Fitting an antibody to an Actinopolymorpha anti-anti-sigma factor

The surface this antibody covers is made of short stretches of three helices and a loop, mixing charged side chains with hydrophobic ones. It belongs to an anti-anti-sigma factor from Actinopolymorpha, and the binder is an Fv, a pair of heavy and light variable domains.

Target sequence: MAATALLHDQVIVNLTEDLLAEGTADLRWQLHDLVLAGSRQIIVDVSAVDRVSSTAVAALLTAHRACRARGGGVVIRRPSRRTLDLLHHTGLHRILEVEENP

Starting Fv: VH: QVQLVQSGAELKKPGASVKLSCKASGYTFTDDEMSWVKQATGQGLEWIGEILPMFALPYYNEKFKGRATLTADKSTSTAYMELRSLRSEDSAVYFCARDKQAIGMDIWGTGTTVTVSS VL: DIQMTQSPSSLSASVGDRVTITCKASDHLKRSLAWYQQKPGQAPRLLISGASKLHTGVPSRFSGSGTGKDYTLTISSLQPEDFATYYCQQSRDDPYTFGGGTKVEIK

Computed backbone of the complex, before any changes:
């Protein structure tokens, strides 16, 4: 499904192995571009991966802060059990919105 | 050059503990996870767990939970695995490996042999 | 836990042969599957990530394929340096698990 066709001023990013194949640089660029394009809410669907690396978390938080400036934020969609545990262990579930079953 | 330098061989008696080290160099230690893998002589590979050094957050294979402790020291870029209550079946080579999301264990240490005998 | 069943457990082949190793998972992996090569006395070496992505520095005679529960490593033309044991490993669910290995021996 095309990400931008679903939502006005919302966008969906699918966190896939392809996006992360060279580390988090491509993810950072995509999030940065979406923020510059005026997105207020970025939904990051993480159902394709079991885990989210430390550098990926940092990229999501950077994008979240930029979106908060516009009254929005980053939403983590469909986290694995392991990713949910990470978010709770770090307290990030209180910062990032978590959407287990959209 | 990315390297993982592991501590030397260990000879232990049943019931003892061992703490193995894995010093990383050539990359930012907190960027990637560190996995630990067991290989008993002539056997396959078994994942013990991994640690996320940025958060000091370990994940364990349930088979080793309660006996294994994974830690990391960011100031020395060193990961540690402690295994308690050693048994003869713990005799194995223990590898550390840098585990990159979406890629796998792309850099491995040379292994540390642990021998448990009475 | 996701069980990984690797077959065959061993095979004999000649230089130049096409070799196929299979790995069957007890649950869908969503292509979160890696292949490793290990020679005696050495650490494993990453060959394939994401079921089909050739890792940097790995010869192009290695390829991976598969989806769902069934995955294959193929060596298109076996070379002398390819005699080793090969392992698949899933990273879809904790605990991450390896197949039992396939020993490729010279015929």
């Amino acid at each position: 499904m095309a990400a931008t066709a679903l939502l006005h001023d919302q966008v969906i990013v699918n966190l896939t192995e392809d996006l992360l194949a060279e580390g988090t640089a491509d993810l950072r660029w995509q999030l940065h571009d979406l923020v510059l394009a005026g997105s207020r809410q970025i939904i990051v669907d993480v159902s394709a991966v079991d885990r989210v690396s430390s550098t990926a978390v940092a990229a999501l938080l950077t994008a979240h802060r930029a979106c908060r400036a516009r009254g929005g934020g980053v939403v983590i969609r469909r986290p694995s059990r392991r990713t949910l545990d990470l978010l709770h262990h770090t307290g990030l579930h209180r910062i990032l919105e978590v959407e287990e079953n959209p | 050059q990315v390297q993982l330098v592991q501590s030397g061989a260990e000879l232990k008696k049943p019931g003892a503990s061992v703490k193995l080290s894995c010093k990383a160099s050539g990359y930012t230690f907190t960027d990637d996870e560190m996995s630990w893998v067991k290989q008993a002589t002539g056997q396959g590979l078994e994942w013990i767990g991994e640690i996320l050094p940025m958060f000091a957050l370990p994940y364990y294979n349930e088979k080793f939970k309660g006996r294994a402790t994974l830690t990391a020291d960011k100031s020395t870029s060193t990961a540690y695995m402690e295994l308690r209550s050693l048994r003869s079946e713990d005799s194995a080579v223990y590898f550390c490996a840098r585990d990159k999301q979406a890629i796998g264990m792309d850099i491995w240490g040379t292994g540390t042999t642990v021998t448990v005998s009475s | 836990d996701i069980q990984m069943t690797q077959s065959p457990s061993s095979l004999s082949a000649s230089v130049g042969d096409r070799v196929t190793i299979t790995c069957k998972a007890s649950d869908h992996l969503k292509r979160s599957l890696a292949w490793y090569q290990q020679k005696p006395g050495q650490a494993p070496r990453l060959l394939i990530s994401g079921a089909s992505k050739l890792h940097t520095g790995v010869p192009s005679r290695f390829s991976g394929s598969g989806t769902g529960k069934d995955y294959t490593l193929t060596i298109s033309s076996l070379q002398p340096e390819d005699f080793a044991t090969y392992y698949c490993q899933q990273s879809r669910d904790d605990p991450y698990t390896f197949g039992g290995g396939t020993k490729v021996e010279i015929k």

Binder residues carry H: for the heavy chain or L: for the light, and residues without a prefix are the target's. Numbering is sequential along each chain. Every structure and outcome here is computed rather than measured. Each design is made from, and compared with, the best one so far, called the template.

Taken alone, H:F55->I is predicted to bind far less tightly than the starting Fv. In CDR-H2, the phenylalanine rests against S54, V57, L86 and T90, a largely hydrophobic patch. With isoleucine, the complex has no reliable predicted arrangement. A shorter, branched side chain may be a poor stand-in for a flat ring.

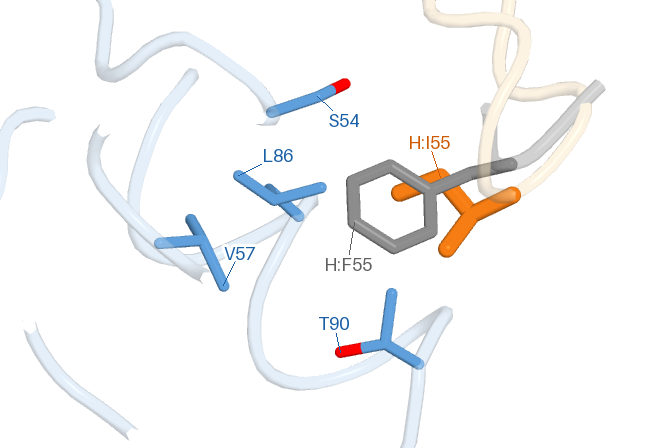
H:F55->I beside S54, V57, L86 and T90, with the old side chain gray, the new one orange and target residues blue. Only one of the repeated predictions is pictured each time, with dashes for its possible hydrogen bonds; only those that persist from model to model count as bonds in the text.

Introduced together, H:A56->H and H:Q101->T improve the predicted affinity. Position H:56 makes no lasting contact either way. In CDR-H3, threonine gives up glutamine's hydrogen bonds to R51 and S53 but still packs against both and against L20. Meanwhile H:E33 leaves S53 and forms salt bridges with R51 and R82. Neither substitution can be credited alone, and both enter the template.

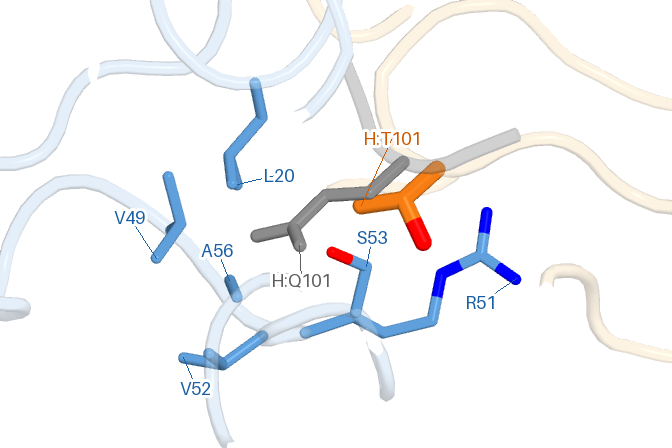
H:Q101->T with the target's L20, V49, R51, V52, S53 and A56.

The H:A102->V design's modeled grip is far looser than the template's. This CDR-H3 alanine nestles against E17, L20 and A21, whereas valine yields no dependable docking. There is probably too little room for its extra methyl groups.

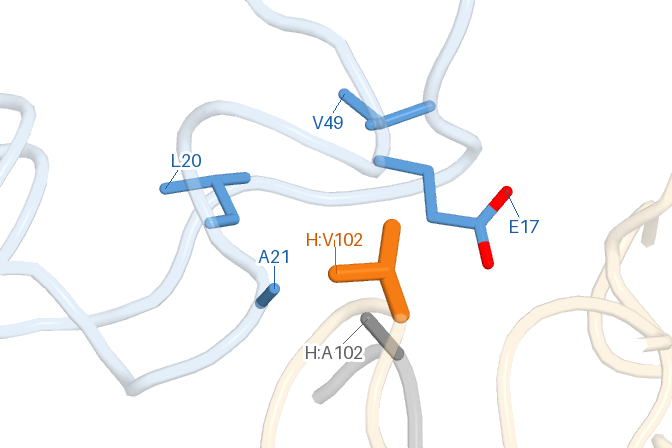
H:A102->V with E17, L20, A21 and V49.

For H:F55->W, the binding prediction is a loss. Tryptophan keeps the contacts with V57 and T90 but drops S54. It fares less badly than isoleucine did, which hints that the patch favors a ring, ideally one of phenylalanine's size.

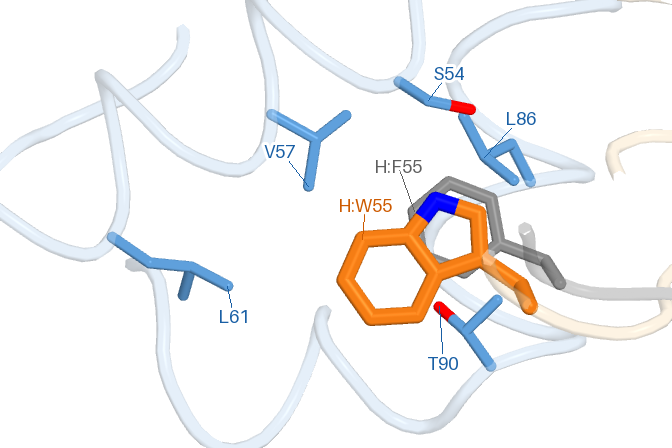
H:F55->W with S54, V57, L61, L86 and T90.

When H:Y59->R is introduced, predicted binding declines steeply. The CDR-H2 tyrosine lies against R82 and hydrogen bonds to its backbone, while the arginine design finds no convincing placement. Bringing a positive charge up to R82 is plausibly part of the trouble.

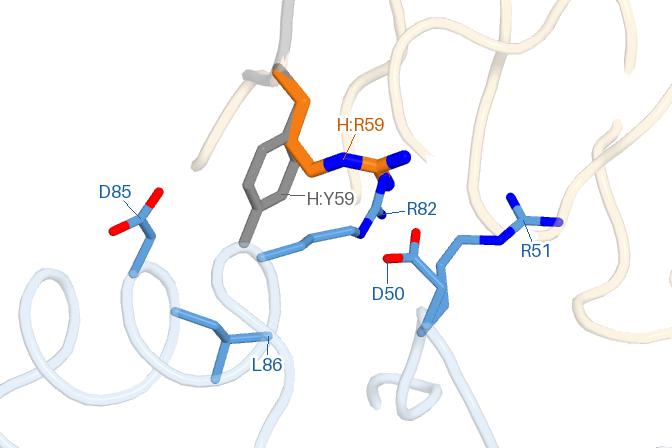
H:Y59->R, laid onto the template's pose, with D50, R51, R82, D85 and L86.

The modeled complex suggests that H:Y59->W greatly loosens binding. Again the prediction cannot settle on an arrangement. Tryptophan is neutral and aromatic, so charge cannot be the whole story at this position. Tyrosine's particular shape and hydroxyl, which both replacements lack, may be what suits R82.

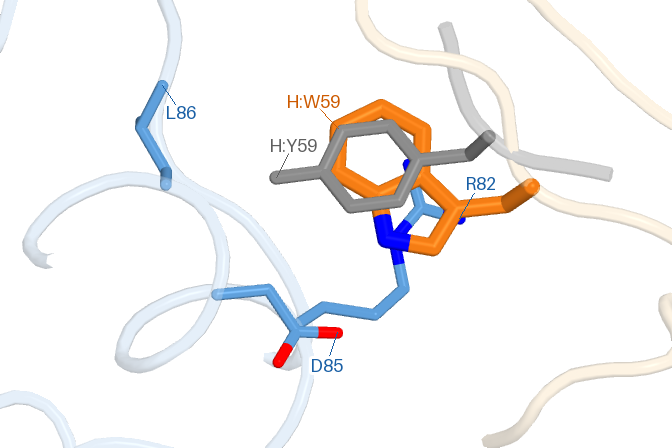
H:Y59->W with R82, D85 and L86.

On its own, L:R92->E may well bind less tightly than the template, by the prediction. Old and new side chains in CDR-L3 only graze D50, but salt bridges vanish elsewhere, from H:E33 to R82 and from L:K53 to D18. An acid near D50 could unsettle the fit, though the local contacts don't establish that.

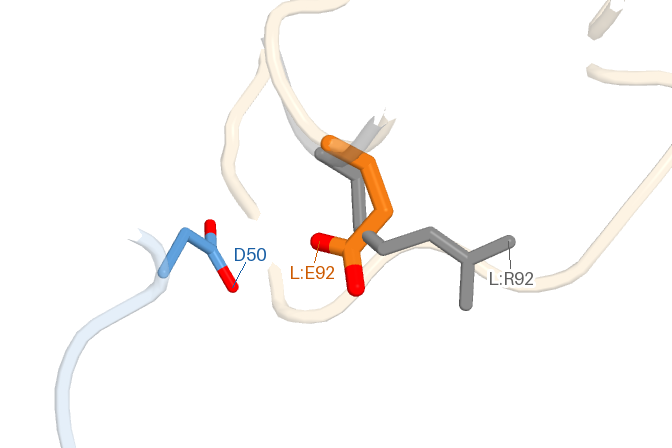
L:R92->E near D50, with the old binder laid onto the new pose.

With L:K30->R, the computed affinity improves. Lysine at this CDR-L1 position has no stable partner, whereas arginine forms a salt bridge with D50, perhaps thanks to its longer reach and broad charged tip. L:S32 gains a hydrogen bond to D50, L:Y96 switches its hydrogen bond from D50 to R51, and the acidic L:D93 no longer crowds D50. The arginine joins the template.

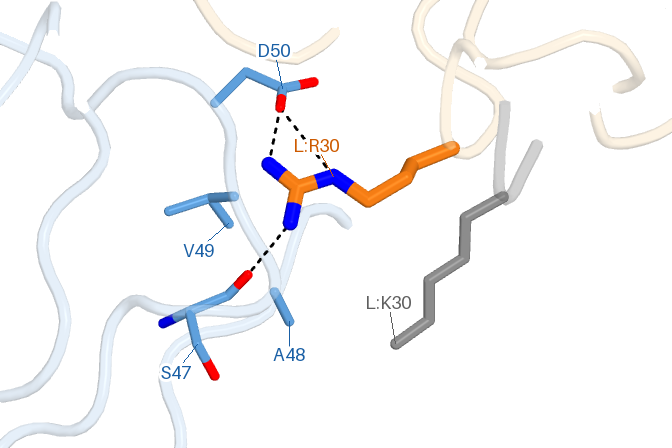
L:K30->R with S47, A48, V49 and D50.

The H:I103->V design has a tighter predicted grip than before. Both side chains pack on A21 from CDR-H3, and the only listed change is that H:T101 loses touch with V52, so the contacts don't explain the gain. Valine is carried forward.

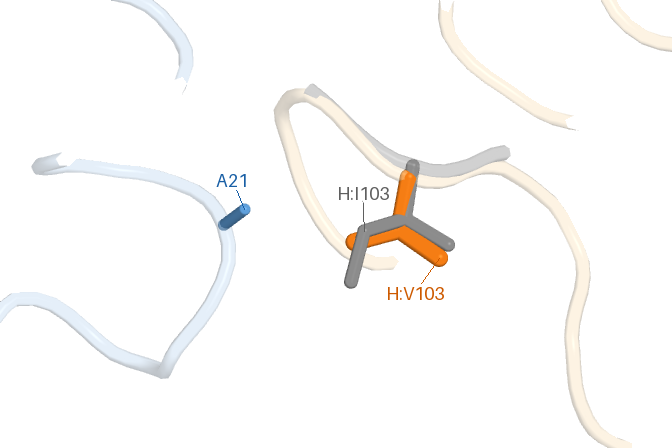
H:I103->V beside A21.

For L:L29->P with L:Y96->M, the computed verdict is a loss. Position L:29 stays clear of the target. In CDR-L3, methionine still packs on R51 but lacks tyrosine's hydrogen bonds to R51 and R82. H:E33 gains hydrogen bonds to S54, yet L:D93 crowds D50 again, and H:D99, H:V103 and L:R30 lose links to R51, A21 and S47, respectively. A loop reshaped by proline, the missing ring or both could be responsible.

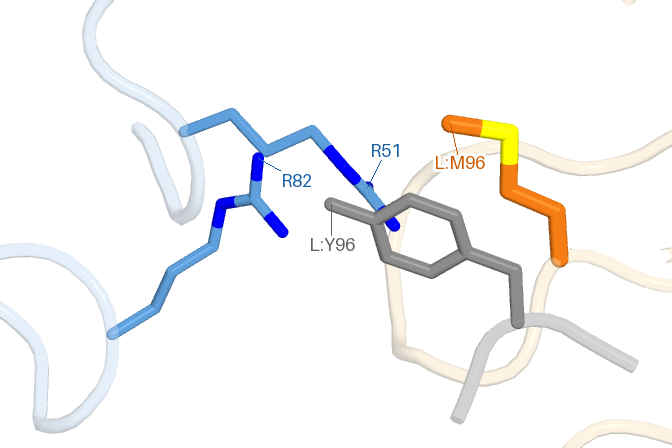
L:Y96->M with R51 and R82.

When L:Y96->F goes into the template, predicted binding improves. Phenylalanine also gives up those hydrogen bonds, but keeps a ring against R51. L:D94 now packs on R82, while H:D99 loses its salt bridge to R51. The hydroxyl appears dispensable, and an aromatic face is a natural partner for arginine. This design becomes the template.

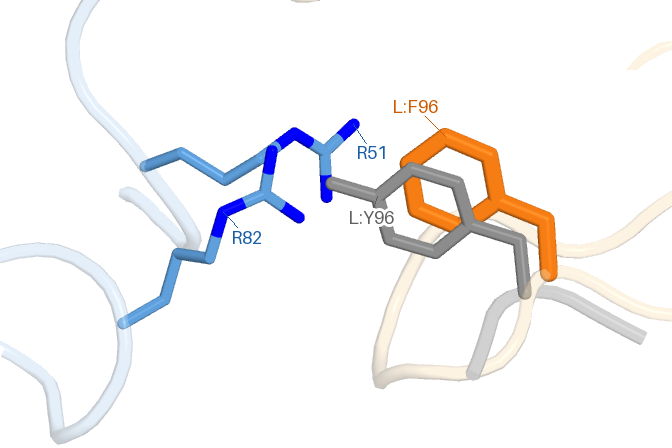
L:Y96->F with R51 and R82.

Modeling suggests that H:A102->N loosens binding sharply. Alanine's packing on E17, L20 and A21 gives way to glancing contacts with L20, V49, D50 and R51. H:V103 comes off A21, and the L:S91 backbone loses its hydrogen bond to R51. Polar asparagine and nonpolar valine both fare badly, pointing to size as the likely limit.

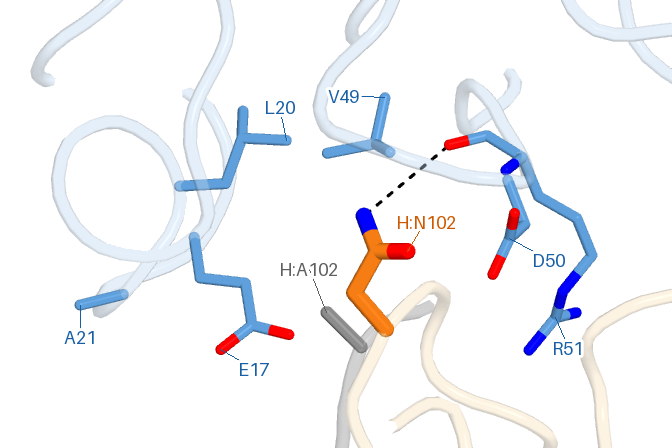
H:A102->N with E17, L20, A21, V49, D50 and R51.

By itself, L:D94->G is expected to bind much less tightly than the template. The CDR-L3 aspartate packs and forms a salt bridge with R82, while glycine merely brushes D50. L:R30, L:S91 and L:R92 lose bonds to S47, R51 and D50, respectively, and new salt bridges from H:E50 and H:D99 to R51 apparently don't compensate. Glycine may both remove an anchor and slacken the loop.

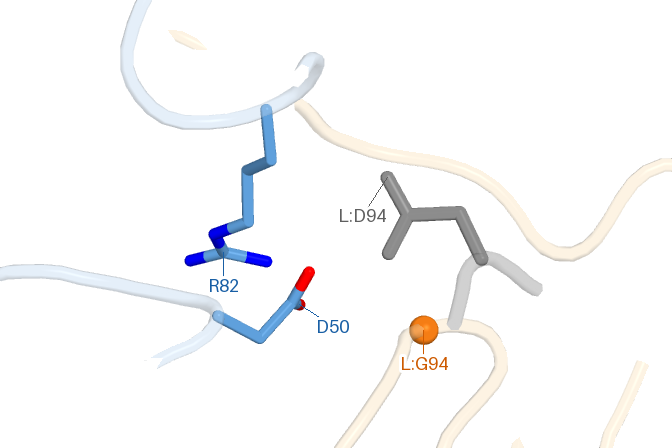
L:D94->G with D50 and R82.

Introducing H:F55->M severely compromises the predicted affinity. Methionine touches S54, V57 and T90 as before and even reaches L86. R51 trades its hydrogen bond with L:S91 for salt bridges to H:E50 and H:D99. The local contacts don't account for so large a drop, but alongside isoleucine and tryptophan, the result suggests that this patch wants a compact, rigid ring.

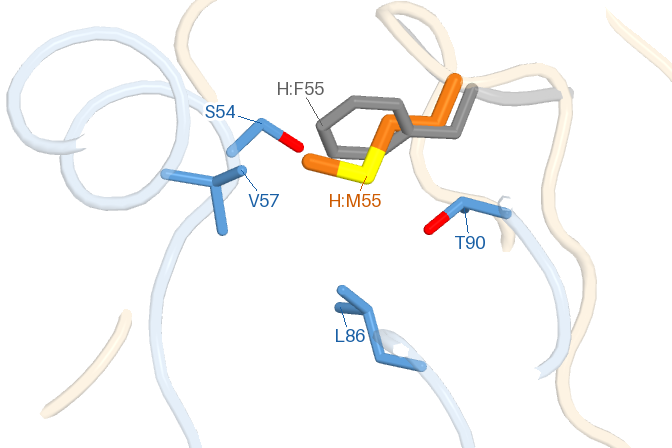
H:F55->M with S54, V57, L86 and T90.

The computed grip of L:S32->D is looser than the template's. Serine in CDR-L1 hydrogen bonds to D50, whereas aspartate puts a negative charge close to both D50 and E17, making repulsion the likely cause. L:D94 also stops packing on R82.

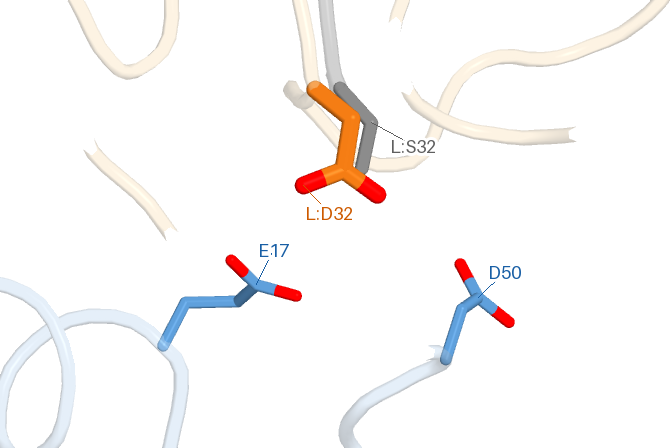
L:S32->D with E17 and D50.

The prediction for L:F96->L is a loss of binding. Leucine scarcely reaches R51, where phenylalanine packs against it. Nearby, L:S91 loses its bond to R51, L:R92 its salt bridge to D50 and L:D94 its packing on R82, although H:E50 and H:D99 pair with R51. As the methionine design hinted, hydrophobicity without a ring seems insufficient here.

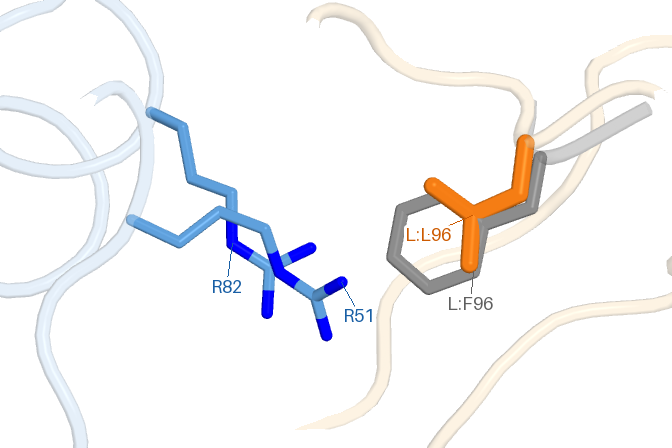
L:F96->L with R51 and R82.

The best design overall carries H:A56->H, H:Q101->T, H:I103->V, L:K30->R and L:Y96->F. It has a confidently modeled interface and is predicted to bind far better than the starting Fv.

Final Fv: VH: QVQLVQSGAELKKPGASVKLSCKASGYTFTDDEMSWVKQATGQGLEWIGEILPMFHLPYYNEKFKGRATLTADKSTSTAYMELRSLRSEDSAVYFCARDKTAVGMDIWGTGTTVTVSS VL: DIQMTQSPSSLSASVGDRVTITCKASDHLRRSLAWYQQKPGQAPRLLISGASKLHTGVPSRFSGSGTGKDYTLTISSLQPEDFATYYCQQSRDDPFTFGGGTKVEIK

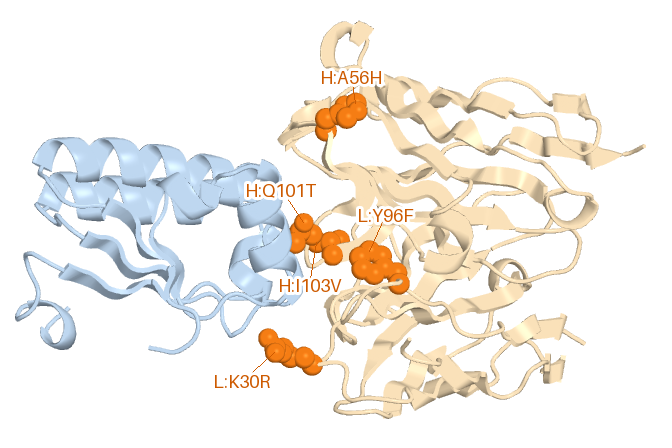
The final complex, with the target pale blue, the binder pale orange and side chains that differ from the start as orange spheres.

What does this target want from a binder? On the heavy chain, the predictions favor phenylalanine at H:55 against S54, V57 and T90, tyrosine at H:59 against R82, and a residue as small as alanine at H:102 against E17, L20 and A21. Valine is preferred to isoleucine at H:103. Threonine at H:101 sits against R51 and S53, though it was only tested together with histidine at H:56.

On the light chain, they favor positive charges and hydrogen bond donors around D50, supplied by L:R30, L:R92 and L:S32. R82 is best met by an acid at L:94, and R51 by phenylalanine at L:96. They disfavor acids beside D50 or E17, extra bulk at H:102, and swapping the rings at H:55, H:59 and L:96 for bulkier or nonaromatic side chains. Extra salt bridges to R51 are no guarantee either, since several designs gain them and are still predicted to bind less well.